Side-chain changes in a minibinder against a YlxR domain-containing protein

The surface covered by the binder combined hydrophobic strand and loop residues with charged loop and helix side chains. It belonged to a YlxR domain-containing protein from Alphaproteobacteria, and the binder was a helical design of 64 residues. Nothing was measured experimentally; all structures and outcomes were computed.

Target sequence: MTQTPDTDPDDGDGPRRRCLVLGGTQPTDLLVRFVVGPDGAIVPDVDERLPGRGFWLSARRDVVETAVKRKAFPRAARRAVAVPEDLADRLERLLLRRCLDSLGLARRSGVAVCGFDKVAEAIAAGSGWLIAAKDGGADGLRKIGQVERRSAQTVRHAEPALTAAELGAAFARDRAVHGWVGAGPLGERIARDMARLAAYRGQDEDRSAEPAQ

Starting binder: NEEDEELLEFLDEIMTNLWIGMLVAYEAIEAGINAEEAEKAFERLAKMYHEVEKMYEEVERRSQ

Modelled complex:
Amino acid sequence: MTQTPDTDPDDGDGPRRRCLVLGGTQPTDLLVRFVVGPDGAIVPDVDERLPGRGFWLSARRDVVETAVKRKAFPRAARRAVAVPEDLADRLERLLLRRCLDSLGLARRSGVAVCGFDKVAEAIAAGSGWLIAAKDGGADGLRKIGQVERRSAQTVRHAEPALTAAELGAAFARDRAVHGWVGAGPLGERIARDMARLAAYRGQDEDRSAEPAQ
Amino acid sequence: NEEDEELLEFLDEIMTNLWIGMLVAYEAIEAGINAEEAEKAFERLAKMYHEVEKMYEEVERRSQ
């Protein structure tokens, strides 16, 4: 097994890293880590848990596709690296899975709920993160917004990354248009997970412009 | 020296095997297959990897 124990850029500078394609040092919140495994294959490390030198890309499908096309990983590693042709599709599935797993944990831990009535109760009861399905209707957004405006609690909005079917699946339901995670470390993790998936799927920063389709 | 070089190779082989085990556990977690057991396995392997890495770094330092 050939492994480079040398430092990579992410070991010495805390939570900021450089995207191999876009350049520039930026916070890791919207980056995805990759490592080269012992067999020379690139492995997406969405949880940032695998040992070794990390390579980072912005969490955008077009950036990952560019990295594959321009052979960014072999160039940066200064060696041959096996890069799967379906890396971009695999990464979307991994980012989605992480969102669903994080929400599932929050549900089992009692800090996440879904459905209009339960979310409205949660908004009244405490601070947290409001999750809206990206394919939900404008009527749903308006109704939950009215509840939010009447609350004295701090409500933050996760980037809309999940369809109603996907959000529902995290709660073992066919669909859900609204979700909620209470304030705390798990909520922060979920918000980051959703921001990366939203960026990967091509959503912009302005969620109010989301189509009403 | 050559004894240290042989030890570094041995420690590297151990780290490689631990890394592979961690990847297997990581993939099981991602797939939702026995995720709770896979998390426990991942944490144990990561701990062992860290300990072996410390040994590797110590031997590497004294061999330079």
């Amino acid at each position: 097994m050939t492994q480079t124990p040398d430092t990579d850029p992410d070991d010495g500078d805390g939570p900021r890293r450089r995207c191999l394609v876009l350049g520039g040092t930026q916070p890791t919140d919207l980056l995805v880590r990759f490592v080269v495994g012992p067999d020379g294959a690139i492995v997406p490390d969405v949880d940032e848990r695998l040992p070794g030198r990390g390579f980072w890309l912005s969490a955008r499908r077009d950036v990952v596709e560019t990295a594959v096309k321009r052979k960014a990983f072999p160039r940066a590693a200064r060696r041959a690296v096996a890069v799967p042709e379906d890396l971009a599709d695999r990464l979307e599935r991994l980012l989605l899975r992480r969102c669903l797993d994080s929400l599932g944990l929050a549900r089992r831990s009692g800090v996440a709920v879904c459905g209009f009535d339960k979310v409205a109760e949660a908004i009244a009861a405490g601070s947290g993160w409001l999750i809206a399905a990206k394919d939900g209707g404008a009527d749903g957004l308006r109704k939950i917004g009215q509840v939010e405006r009447r609350s004295a609690q701090t409500v933050r909005h996760a980037e809309p990354a999940l369809t109603a079917a996907e959000l529902g699946a995290a709660f073992a339901r066919d669909r859900a248009v609204h979700g909620w995670v209470g304030a705390g470390p798990l909520g922060e993790r979920i918000a980051r997970d959703m921001a990366r998936l939203a960026a990967y799927r091509g959503q912009d920063e302005d969620r109010s412009a989301e189509p009403a389709q | 020296n050559e004894e240290d070089e042989e030890l570094l190779e041995f420690l590297d082989e151990i780290m490689t095997n631990l890394w592979i085990g961690m990847l297997v556990a990581y993939e099981a977690i991602e797939a939702g297959i026995n995720a709770e057991e896979a998390e426990k396995a991942f944490e144990r392997l990561a701990k062992m990897y860290h300990e072996v890495e410390k040994m590797y770094e110590e031997v590497e330092r004294r061999s330079q």

Each step altered the reference, meaning the best design up to that point.

With Trp19Phe and Glu30Gln in place, the binder was predicted to outperform the starting design. Phe19, in the first helix, still lay against the target's Pro38, Leu50 and Pro51, without the tryptophan's hydrogen bond to the Pro51 backbone. Gln30, in the loop, removed a negative charge near target Asp47, plausibly easing repulsion. Both mutations were kept, their separate effects unresolved.

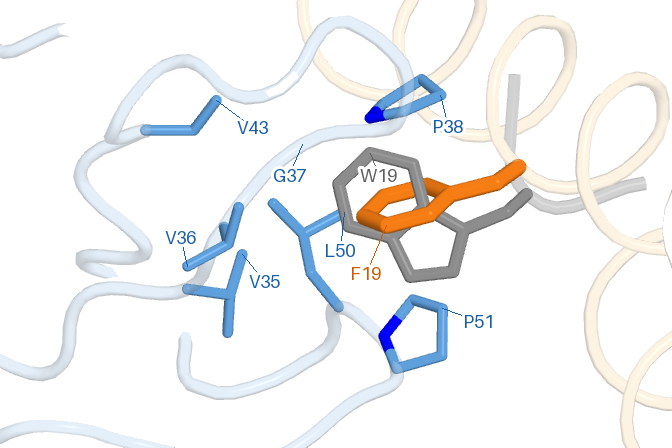
Trp19Phe near target Pro38 and Pro51, with the old side chain gray, the new one orange and target residues blue. Only one of the repeated predictions is pictured each time, with dashes for its possible hydrogen bonds; only those that persist from model to model count as bonds in the text.

The model suggested that Tyr26Leu left affinity far higher than before. This first-helix position gave up hydrogen bonds to target Asp45, Val46 and Asp47 but stayed against Asp47, Arg49 and Leu50. The binder shifted, bringing its Phe19 onto target Val35 and Val43, so the smaller side chain may have allowed better seating. Leu26 entered the reference.

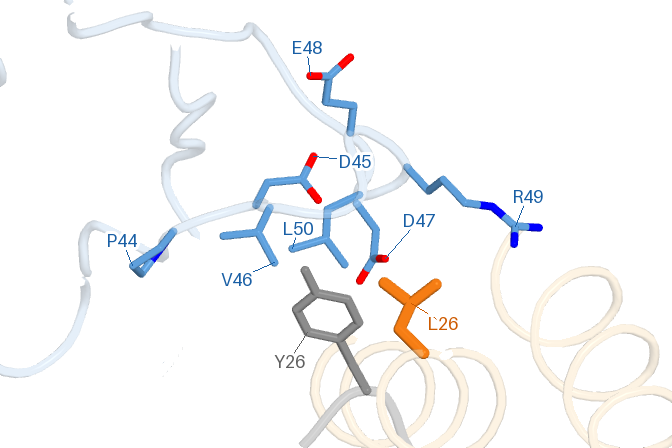
Tyr26Leu beside target Asp47, Arg49 and Leu50.

For Asp12Trp with Gln30His, predicted binding was lower. Trp12 gained packing and a hydrogen bond at target Pro38, whereas His30 lost the glutamine's hydrogen bonds to target Arg98 and Ser102. That loss may have outweighed the gain, and the reference stood.

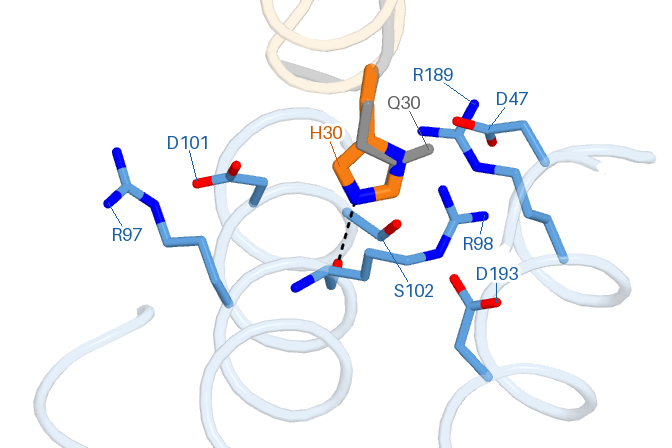
Gln30His near target Arg98, Asp101 and Ser102.

The binder was next altered by Ile29Leu and Tyr49Leu, and its modelled grip loosened. Position 29 only grazed target Arg49 in either form, but Leu49 largely lost the tyrosine's contact with target Pro38 and Pro51, probably through shorter reach. Neither mutation was kept.

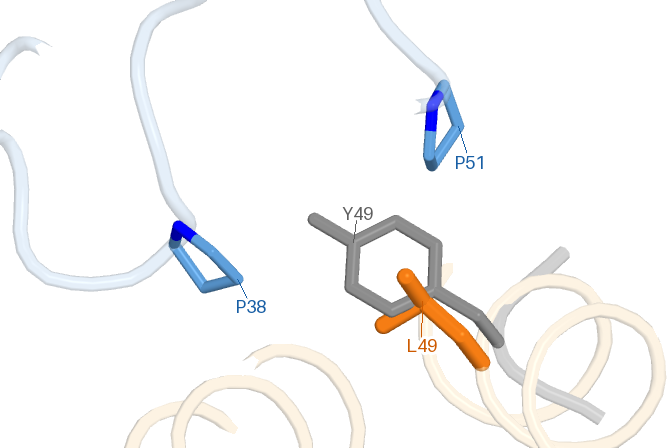
Tyr49Leu with target Pro38 and Pro51.

Together, Met15Trp, Thr16Tyr, Met22Phe and Tyr49Trp were unfavorable for predicted binding. Each new ring met a target proline, yet the binder's Trp49 lost Pro38 and its Phe19 lost Pro51. The bulky groups may have competed for limited surface, and the set was discarded.

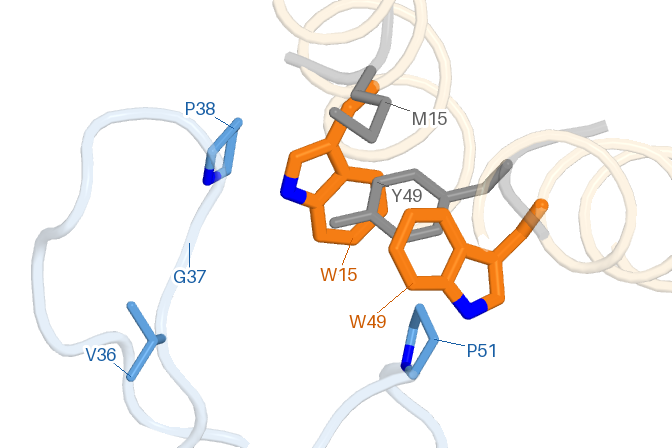
Met15Trp and Tyr49Trp around target Pro38 and Pro51.

With Glu43Gln and Ala46Tyr in its second helix, the binder outperformed the reference in the model. Neither position had previously held a steady contact. Gln43 only brushed target Arg49, while Tyr46 lay against target Pro51, making ring-on-proline packing the likelier explanation. Both were carried forward.

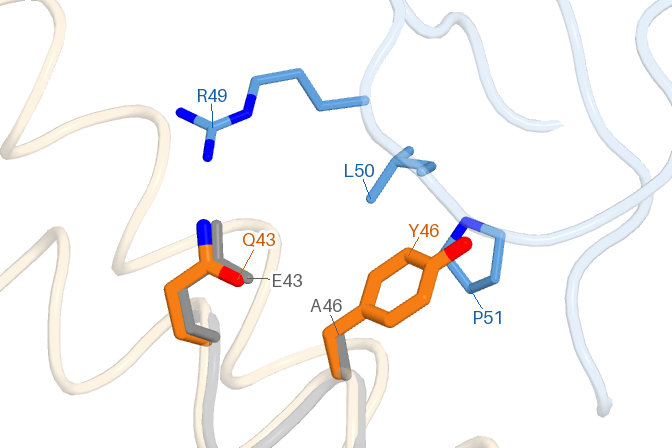
Ala46Tyr and Glu43Gln beside target Arg49, Leu50 and Pro51.

The model indicated that Ala31Ile with Phe42His left affinity lower. Ile31 merely repeated the alanine's contacts with target Asp101 and Arg108. His42 added hydrogen bonds to target Arg49, but the binder's Leu26 lost target Asp47. The new bonds perhaps failed to repay the cost of burying a polar ring, and the pair was dropped.

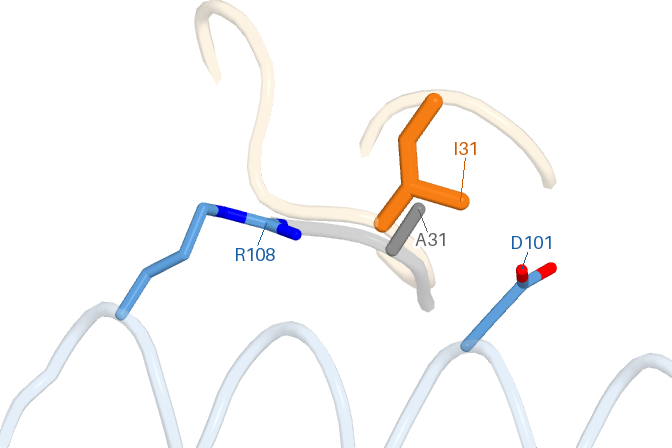
Ala31Ile near target Asp101 and Arg108.

For Asp12Lys, Leu23Ile, Gln30Arg and Lys40Arg together, computed binding was higher. Arg30 exchanged the glutamine's hydrogen bonds for salt bridges to target Asp47 and Asp101, a plausible benefit despite the target's nearby Arg98. Lys12 settled against target Pro38, Ile23 kept target Leu50 but left Val43, and position 40 still made no lasting contact. All four joined the reference, though none was tested alone.

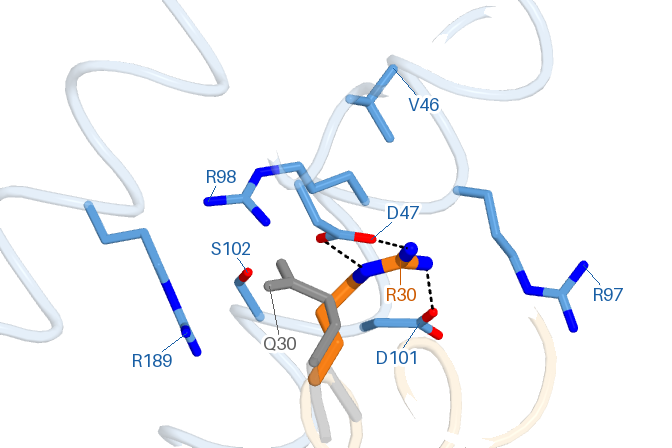
Gln30Arg among target Asp47, Arg98 and Asp101.

The next step introduced Phe19Trp and Arg30Lys, which loosened the predicted grip. Tryptophan touched the same target residues as phenylalanine. Lys30 retained the salt bridge to target Asp47 but not Asp101, suggesting that arginine's broader charged group spanned the two acids better. The reference was retained.

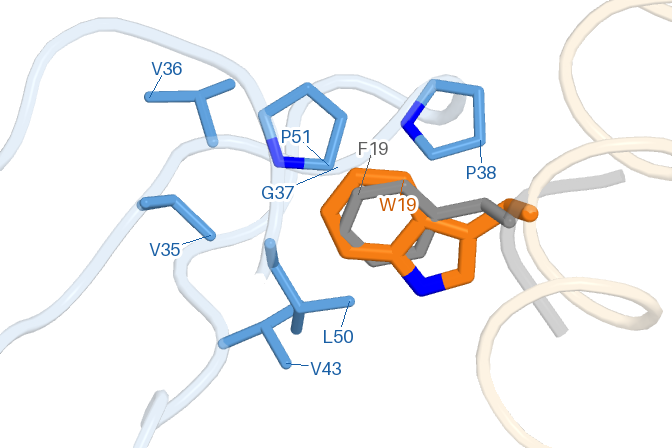
Phe19Trp among target Val35, Pro38, Val43 and Pro51.

Lys12Val with Glu39Gln was strongly unfavorable for modelled binding. Gln39, in the second helix, traded a salt bridge to target Arg49 for hydrogen bonds to the target backbone. The binder shifted, moving position 12 from target Pro38 to Arg108 and Ser109. The lost bridge may have been an anchor, and neither mutation survived.

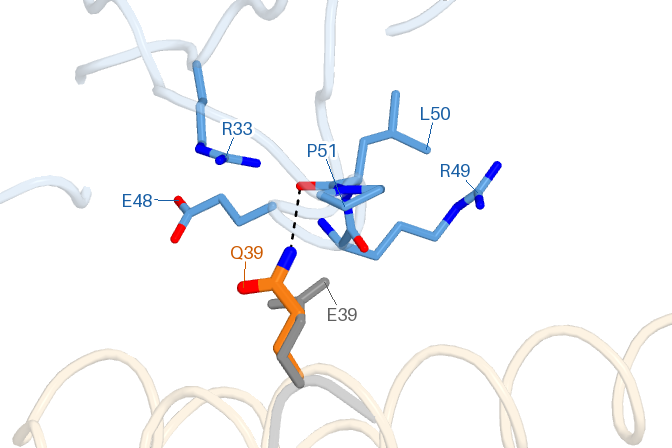
Glu39Gln near target Arg49 and Leu50, with the old binder laid onto the new pose.

With Leu26Thr in place, the binder roughly matched the reference in predicted affinity. Threonine stayed against target Asp47 and Arg49 but lost Leu50, while the binder's Arg30 gained packing on Asp47. A smaller side chain thus seemed tolerable, although Leu26 remained.

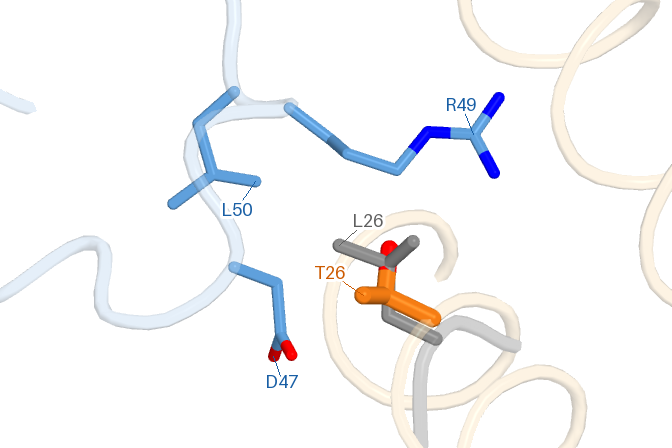
Leu26Thr beside target Asp47, Arg49 and Leu50.

The model suggested that Met22Gly, Leu26Tyr, Ala31Ser and Glu39His left affinity far lower. The binder could not be placed reliably, so its new contacts were unknown. The set removed the methionine on target Pro51 and the acid paired with target Arg49, and restored the previously disfavored tyrosine. Any of these could have contributed, and all four were discarded.

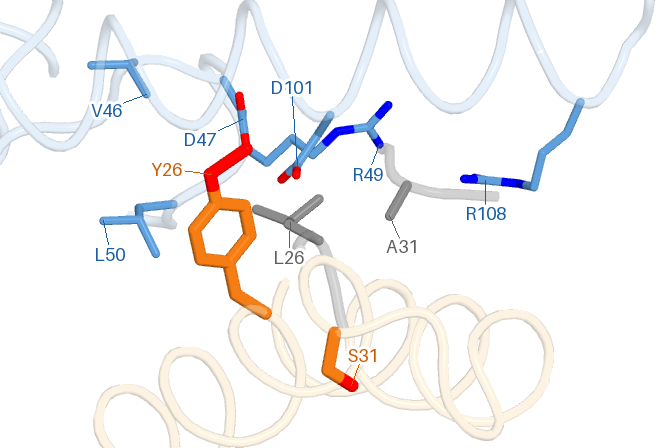
Leu26Tyr and Ala31Ser with target Asp47, Arg49, Asp101 and Arg108.

For Thr16Ile with Glu27Arg, predicted binding was about steady. Ile16 made fuller contact with target Pro38 and Asp39, while Arg27 lay against the like-charged target Arg97. Packing and repulsion may have cancelled, and the reference was unchanged.

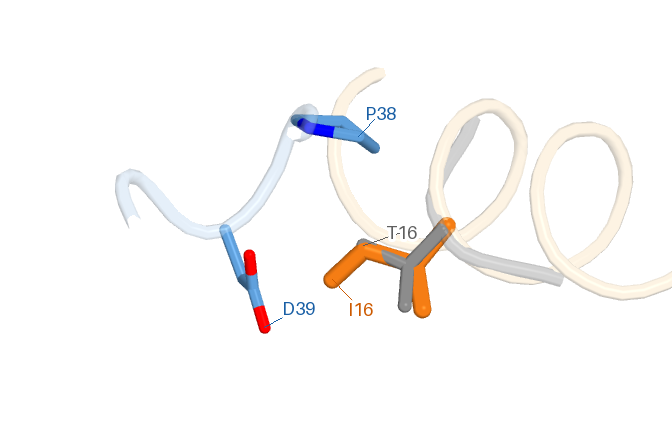
Thr16Ile beside target Pro38 and Asp39.

The binder was then altered by Phe19Leu and Tyr49Val, and its computed grip weakened greatly. No dependable arrangement of the complex emerged. Both original rings had touched target Pro38 and Pro51, so the smaller replacements probably covered that surface poorly. Both rings stayed in the reference.

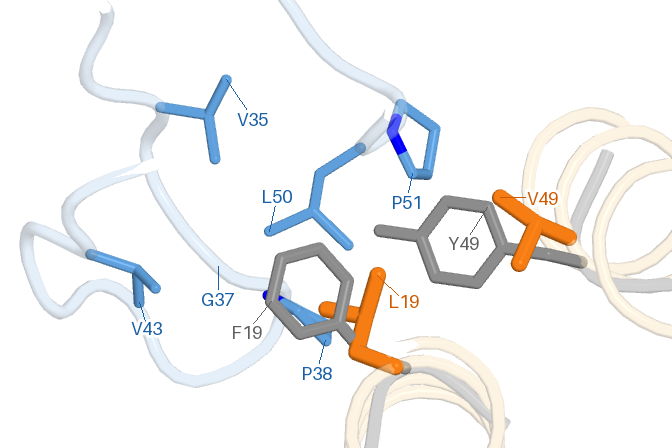
Phe19Leu and Tyr49Val near target Pro38 and Pro51, with the variant laid onto the earlier pose.

Ile23Phe with Phe42Gln was unfavorable for predicted binding. Phe23 reached target Val43 as well as Leu50, but Gln42 replaced packing against target Arg49 with a hydrogen bond to its backbone. As with histidine, a polar group seemed a poor substitute there, and the pair was set aside.

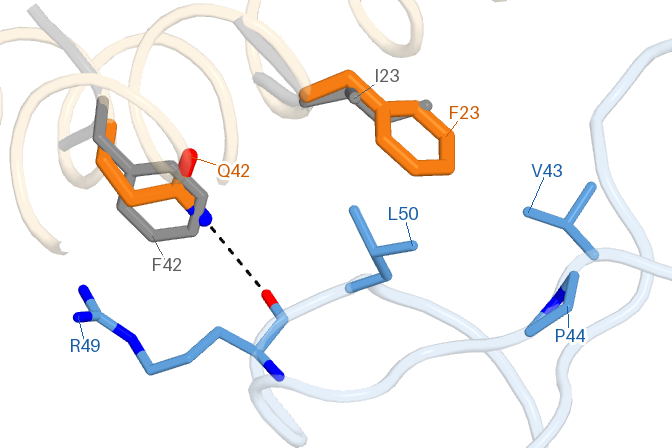
Ile23Phe and Phe42Gln near target Val43, Arg49 and Leu50.

With Leu26Phe and Glu27Asp in place, the binder was predicted to fall far below the reference. Phe26 met the same target residues as leucine, and Asp27 lost only a glancing contact with target Asp101. The contacts did not explain the drop, although the earlier tyrosine also pointed to a poor fit for rings at position 26. Neither was adopted.

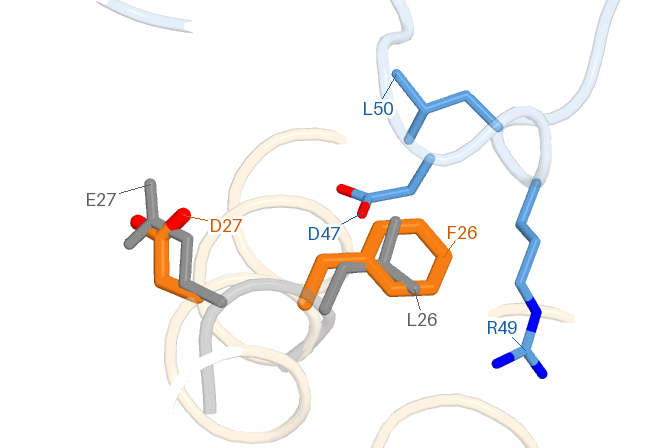
Leu26Phe and Glu27Asp with target Asp47, Arg49 and Leu50.

The best design came from the eighth step and differed from the start by Asp12Lys, Trp19Phe, Leu23Ile, Tyr26Leu, Glu30Arg, Lys40Arg, Glu43Gln and Ala46Tyr. It was predicted to bind far better, through a confidently modelled interface.

Final binder: NEEDEELLEFLKEIMTNLFIGMIVALEAIRAGINAEEAERAFQRLYKMYHEVEKMYEEVERRSQ

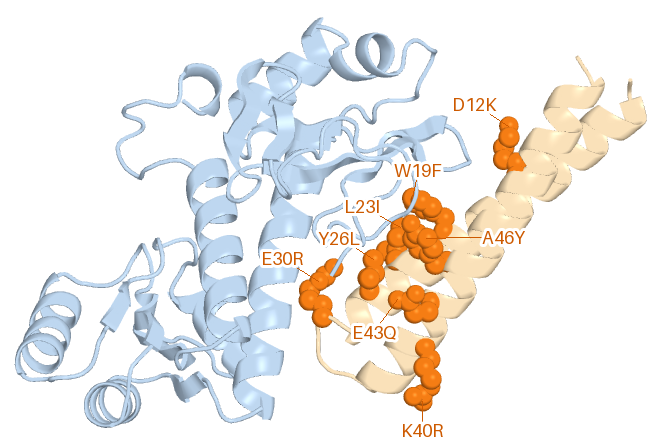
The final complex, with the target pale blue, the binder pale orange and side chains differing from the start as orange spheres.

The predictions favored hydrophobic cover around the target's Pro38 and Pro51, centered on the binder's Phe19 and supported by Met15, Met22, Ile23, Tyr46 and Tyr49. They also favored complementary charge, with binder Arg30 bridging target Asp47 and Asp101, and binder Glu39 pairing with target Arg49, against which binder Phe42 rested. Binder position 26, the only one varied alone, suited a modest side chain such as leucine or threonine. Largely on the evidence of combined mutations, the predictions argued against an aromatic ring at 26, polar replacements at 42, loss of the acid at 39, smaller aliphatic residues at 19 and 49, and crowding the target's prolines with several larger rings at once.